# Refining a minibinder against a MaoC-like protein

The target is a MaoC-like domain-containing protein from Alphaproteobacteria, and the binder is a 91-residue miniprotein.

Target sequence: MIASLRPEQIETGASVSIEHRITEVDIDAFAALTGDVSPLHMDADFARSRGFRGRVAHGVLLSGFVSRLFGVHLPGRDCLLQSMTMKWAAPACAGDLLRFSATVSQISPAAGAMLAEVNVENVETGQLLAKGKVQAGFTGDVT

Starting binder: QLTSDEMRAEVRGLIRELVRAIRALNPDGKLSVQADRSGLIIAHLGKVTPEIKAAQDDFSRRFWDFVDKNPGDPDVEYDDDDPDDDDALDD

Co-folded model of the target and the binder:
């Protein structure tokens, strides 16, 4: 289901979250699409030899779930992402249950613009994995 | 094993508890929830406070614990703007 929120329907503090278990299938799909086959992502023995619990998810794969927060849920169909800044604090590994969340920090109906803060967390440990900031515009007649 | 209807009923119960907790904390916000085996989506069109985050964390933990133990389909939606959604609208 794709949301359809206009700027006037959104208040500062509005939020959305997605919880998703990142899998080796997800990592494989991202690598197949982009060609990023670095052994940290593709080879569990290599990743374990470097101290990780298993294959490490691409940081930018996680940004795809961040994009979903805006393009599908808040604001949804009329969203146009204009900028995304992410800072990676810790890696996610295959099998981790992750929460991707966005909270609206500013909304301007007159400008047709929304700013949001983003977090990526490990649900099971509470660890912060990434922080971000997003600016989004709206397509269509916003005057 | 639980049927899909029984799984949906259990998940609706968890969602009802979340809705009541959030309405008590922020009656002006609008909540929507989508929950199935592949993921959990919570949208809240009001201020997220530490207490609201704690309610969401409790709901998330119980939902995934339930889904991990039961192989059926829990696919449930809830939206504050839908008057036909479950007893969560009946305070």
């Amino acid at each position: 289901m794709i949301a359809s929120l206009r700027p006037e329907q959104i208040e500062t503090g509005a939020s959305v979250s997605i919880e998703h278990r990142i899998t080796e299938v997800d990592i494989d799909a991202f690598a197949a699409l982009t060609g990023d086959v670095s052994p940290l992502h593709m080879d569990a023995d290599f990743a374990r030899s470097r101290g990780f619990r298993g294959r490490v998810a691409h940081g930018v794969l996680l940004s795809g779930f961040v994009s979903r927060l805006f393009g599908v849920h808040l604001p949804g169909r009329d969203c146009l992402l204009q900028s995304m800044t992410m800072k990676w604090a810790a890696p996610a590994c295959a099998g981790d249950l992750l929460r991707f969340s966005a909270t609206v920090s500013q909304i301007s109906p007159a400008a047709g613009a929304m700013l949001a803060e983003v977090n990526v967390e490990n649900v099971e440990t509470g660890q912060l994995l990434a922080k971000g900031k997003v600016q989004a515009g709206f397509t269509g007649d916003v005057t | 094993q639980l049927t899909s209807d029984e799984m949906r009923a259990e998940v609706r119960g968890l969602i009802r508890e979340l809705v009541r907790a959030i309405r008590a904390l922020n009656p002006d916000g609008k909540l929507s929830v989508q929950a199935d085996r592949s993921g959990l989506i919570i949208a809240h069109l009001g201020k997220v406070t530490p207490e609201i985050k704690a309610a969401q964390d409790d709901f998330s933990r119980r939902f995934w614990d339930f889904v991990d133990k039961n192989p059926g389909d829990p696919d449930v939606e809830y939206d504050d703007d839908d008057p036909d959604d479950d007893d969560a609208l009946d305070d």

The site centers on an exposed target strand, G13 to R21, flanked by L5, H73, L97 and R99. The binder's second strand pairs with it, binder L40, I42 and H44 making backbone hydrogen bonds to target E19, S17 and S15. From the binder's second helix, D57 forms a salt bridge with target R99, while S60 and W64 hydrogen-bond to target E19.

All structures and outcomes here come from computation, not experiment. Each mutant is built on the best design so far, the incumbent, and compared with it. Mutations always refer to binder residues.

## H44→T

For the H44→T mutant, the interface is predicted to bind no differently. This strand position bonds to target S15 through its backbone, which threonine does as readily as histidine. The starting design remains the incumbent.

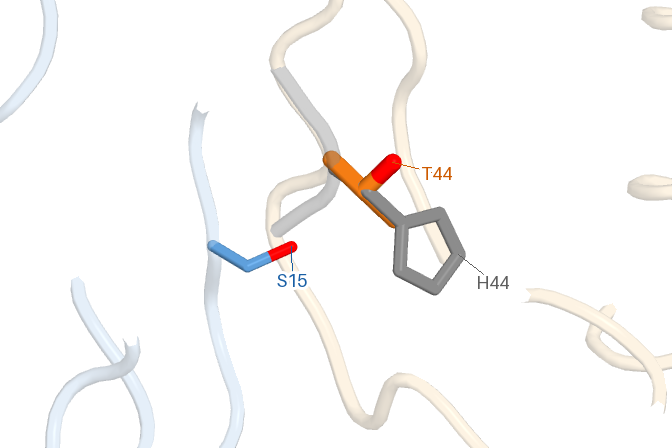
H44→T beside target S15, with the old side chain gray, the new one orange and target residues blue. In every panel, a dashed line is a polar contact in that particular model; the description keeps to bonds found in a majority of the models.

## H44→Y

H44→Y makes the binder bind better in the model, and the mutant becomes the incumbent. The backbone bond to target S15 persists, while binder G46 now pairs with target A14 and binder V48 rests against S15. Tyrosine gains no contact itself, so it may help indirectly by settling the adjoining loop, as threonine apparently does not.

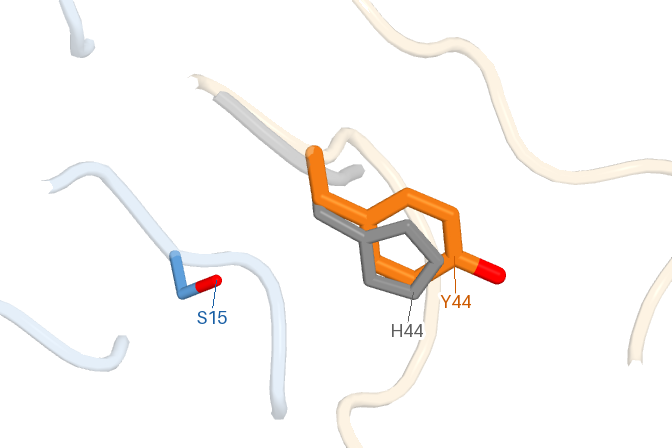
H44→Y beside target S15.

## L45→W

In the L45→W mutant, the predicted interaction is weakened. Leucine on the pairing strand lies against target L5, whereas tryptophan meets A14. Binder I42 and Y44 gain hydrogen bonds, but G46 and V48 lose their pairing with target A14 and G13, and V48 leaves S15. The bulky ring probably displaces the loop. L45 stays.

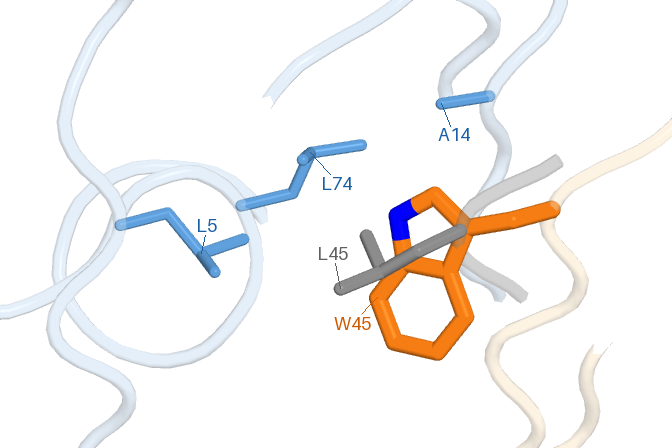
L45→W with target L5, A14 and L74.

## L40→I

The L40→I mutant's predicted affinity is maintained. Both isomers rest against target E19 and keep the strand's backbone bond to it. Binder G46 loses its bond to target A14 and binder W64 its packing against E19, at no evident cost. The incumbent stands.

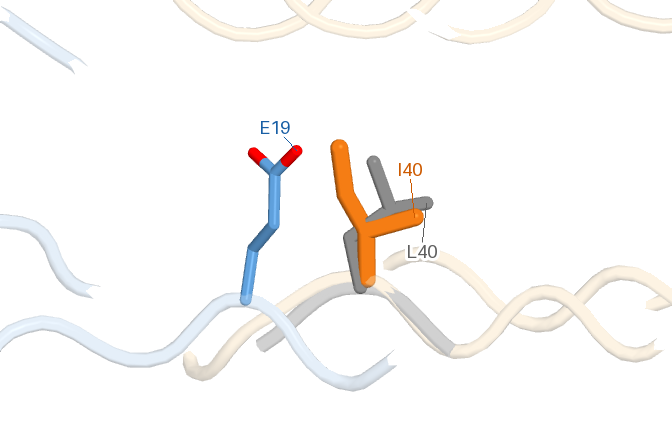
L40→I beside target E19.

## A43→L + A88→S

For the A43→L + A88→S mutant, the modelled interface binds better, and both mutations are carried forward. On the pairing strand, alanine touches only target V16, while leucine also reaches L74. Binder I41 gains contact with target I18, and the backbone of binder K47 bonds to target E11. Position 88, in the third helix, has no lasting contact either way. Added hydrophobic packing is the likely cause, although neither mutation is tested alone.

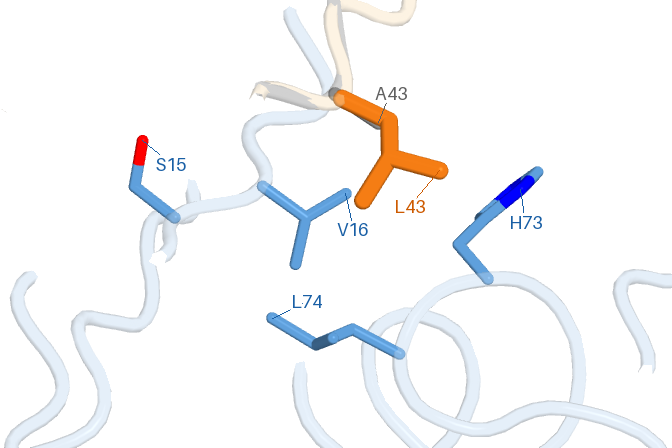
A43→L with target S15, V16, H73 and L74.

## D79→S

D79→S leaves predicted binding about the same. Neither residue engages the target consistently from the binder's third strand. The bond from binder K47 to target E11 disappears, suggesting that it matters little. The mutation is not kept.

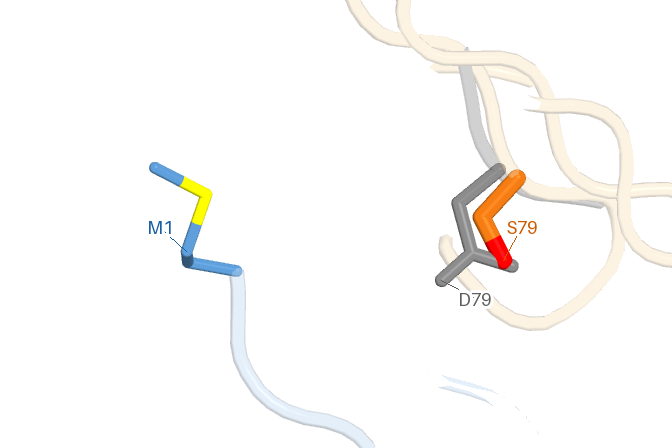
D79→S with target M1.

## D68→E

In the D68→E mutant, the computed interaction is preserved. In the incumbent, this second-helix aspartate only grazes target R21. The longer glutamate forms a salt bridge with it but also lies near the negative charge of target E124, so attraction and repulsion may cancel. D68 stays.

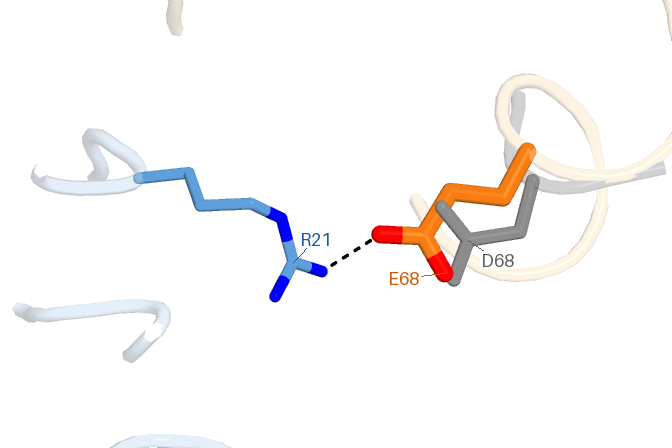
D68→E beside target R21.

## Q34→R + S38→R + K47→Y + Q56→E

The Q34→R + S38→R + K47→Y + Q56→E mutant's predicted affinity falls sharply. In the incumbent, loop residues S38 and K47 make backbone hydrogen bonds to target H20 and E11. Q34, in the first strand, brushes target M1 and H73, and Q56, in the second helix, brushes S15. The mutant cannot be placed reliably on the target, so its contacts are unknown and no single mutation can be blamed. All are discarded.

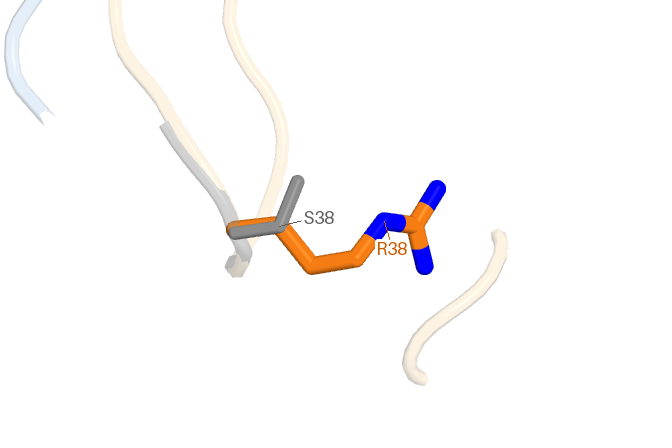
S38→R, with no target residue near enough to draw.

## L43→N

For the L43→N mutant, the interface is predicted to bind worse. Asparagine still touches target V16 and adds a hydrogen bond to the backbone of H73, but gives up L74. Binder K47 and V48 also lose contacts with target E11 and S15. A polar amide seems a poor substitute for leucine in this hydrophobic patch, and L43 stays.

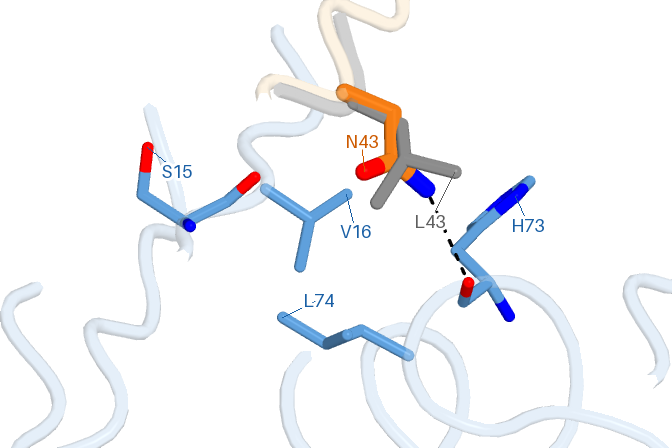
L43→N with target S15, V16, H73 and L74.

## V48→T

V48→T is predicted to make the binder bind better, giving a new incumbent. Valine in this loop lies against target G13 and S15 and pairs with the G13 backbone. Threonine keeps the pairing and adds hydrogen bonds to the G13 backbone and to S15. Swapping a methyl for a hydroxyl preserves the branched shape and plausibly suits these polar neighbors.

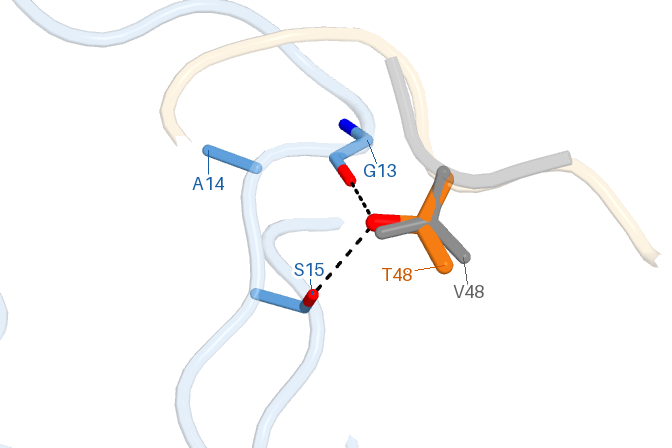
V48→T with target G13, A14 and S15.

## Q1→N

In the Q1→N mutant, the modelled interaction is unchanged. The binder's N-terminal residue has no persistent target contact with either amide side chain. Q1 stays.

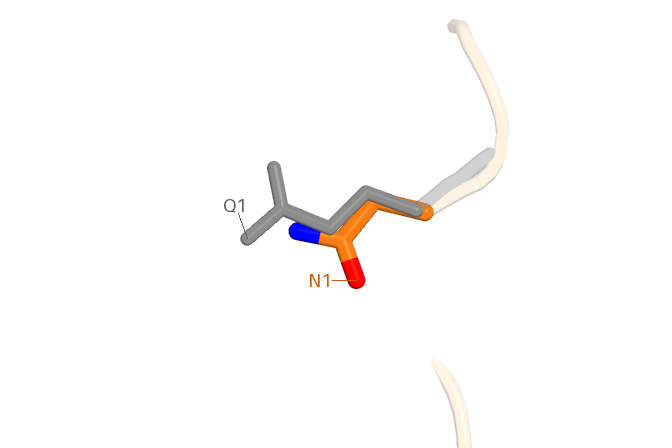
Q1→N, with no target residue near enough to draw.

## Q1→N + I41→V

The Q1→N + I41→V mutant's computed affinity holds level. The terminus remains uninvolved, and valine on the pairing strand touches target I18 and H73 just as isoleucine does. The extra carbon appears dispensable, but the incumbent stands.

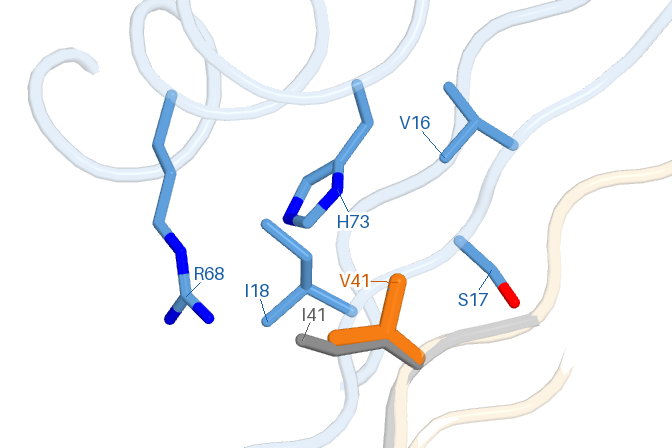
I41→V with target V16, S17, I18, R68 and H73.

## I41→V + D90→L

For the I41→V + D90→L mutant, the interface is expected to bind no differently. Valine again keeps the contacts with target I18 and H73. Position 90, in the third helix, forms no stable contact whether charged or hydrophobic. Neither mutation is adopted here.

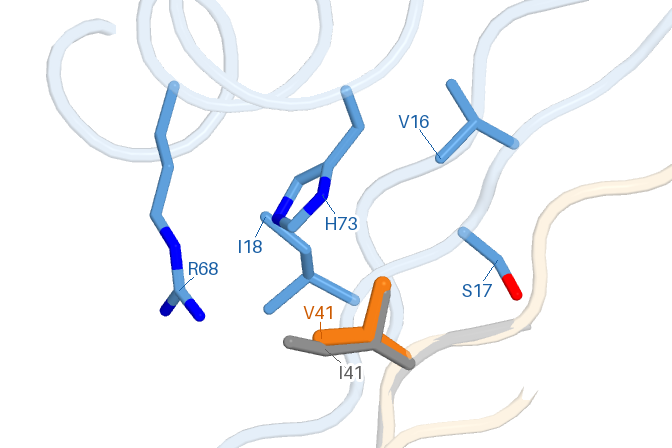
I41→V with target V16, S17, I18, R68 and H73.

## T48→S

T48→S makes the binder bind worse in the model. Serine still touches target G13, but the hydrogen bonds to G13 and S15 vanish, including the backbone pairing that even valine makes. A hydroxyl alone is evidently insufficient, and the branch shared by valine and threonine may hold the loop in position. T48 stays.

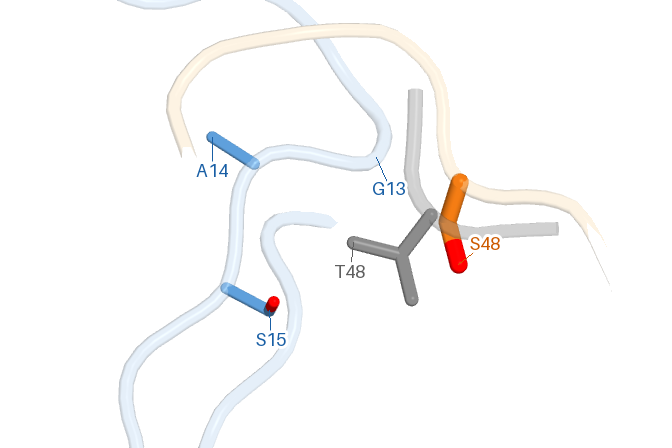
T48→S with target G13, A14 and S15.

## D5→A + D90→L

In the D5→A + D90→L mutant, the predicted interaction is preserved. These positions, in the first and third helices, have no regular target contact before or after. Binder D68 is no longer close to the like-charged target E124, without apparent benefit. The incumbent stands.

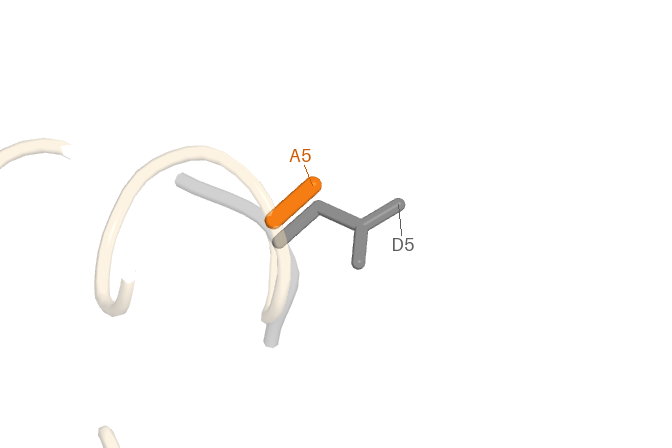
D5→A, with no target residue near enough to draw.

## D36→A + I41→V + Q56→M + D87→A

The D36→A + I41→V + Q56→M + D87→A mutant's predicted affinity increases, and it becomes the incumbent. Positions 36 and 87, in the first strand and third helix, make no lasting contact before or after. V41 keeps target H73 but loses I18, and M56 lightly touches target S15, which glutamine no longer does.

Like-charge encounters of binder K53 with target R99 and binder D68 with target E124 disappear. Reduced repulsion may contribute, though losing the latter did not help in the previous mutant. The contacts do not clearly explain the gain, and no single mutation can be credited.

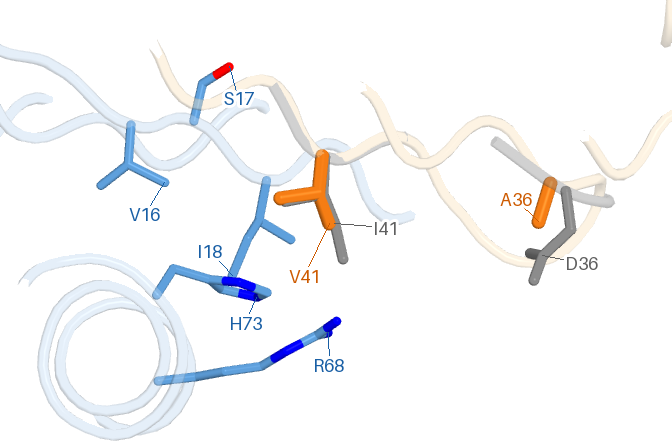
I41→V and D36→A with target V16, S17, I18, R68 and H73.

## K53→Y

For the K53→Y mutant, the modelled interface binds about the same. Lysine in the second helix has no consistent contact, whereas tyrosine hydrogen-bonds to target R99 and E121. Binder S60 and R61 gain bonds to target R99 and the V123 backbone, and binder W64 leans on target E19. Why these contacts bring no gain is unclear. K53 stays.

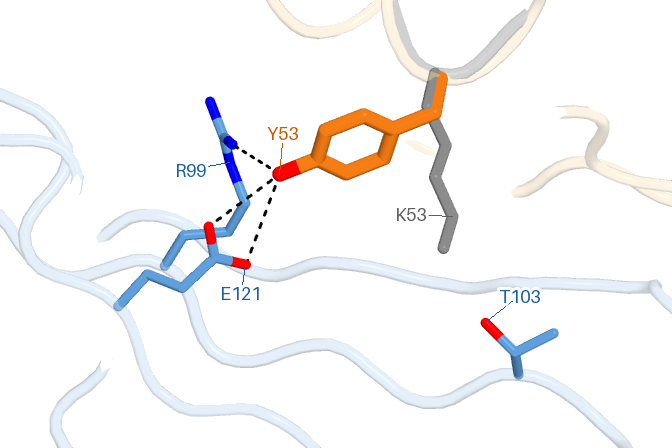
K53→Y with target R99, T103 and E121.

## What this target wants from a binder

The best design carries D36→A + I41→V + A43→L + H44→Y + V48→T + Q56→M + D87→A + A88→S. It is predicted to bind far better than the start, with a confidently modelled interface.

Final binder: QLTSDEMRAEVRGLIRELVRAIRALNPDGKLSVQAARSGLVILYLGKTTPEIKAAMDDFSRRFWDFVDKNPGDPDVEYDDDDPDDDASLDD

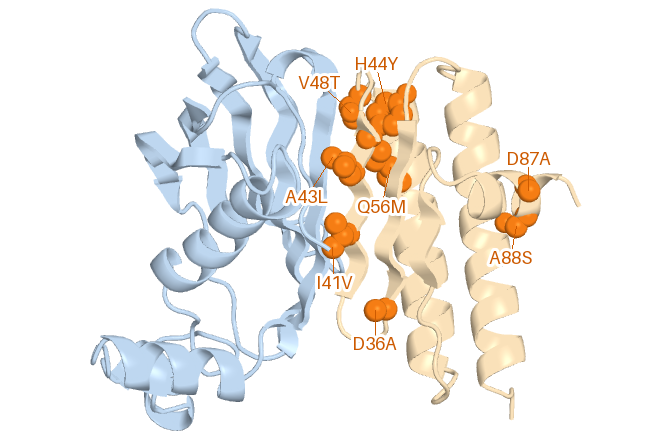
The final complex, with the target pale blue, the binder pale orange and side chains that differ from the start as orange spheres.

The predictions favor an extended backbone pairing, with binder positions 40, 42, 44, 46 and 48 meeting target E19, S17, S15, A14 and G13. Along it, they favor leucine at 43 against target V16 and L74, tyrosine at 44, leucine at 45 against target L5, and threonine at 48, both branched and able to hydrogen-bond. Aliphatic alternatives are tolerated at 40 (leucine or isoleucine) and 41 (isoleucine or valine).

On the second helix, acidic D57 meets target R99, polar S60 and aromatic W64 bond to target E19, and W64 covers target L97. These contacts persist from the start, though the residues are never varied.

The predictions disfavor polar asparagine at 43, bulky tryptophan at 45, unbranched serine at 48, and the combination Q34→R + S38→R + K47→Y + Q56→E. Extra polar contacts from positions 53 and 68 bring no predicted gain, while the clearest single-mutation gains lie along the pairing strand and the loop that follows it.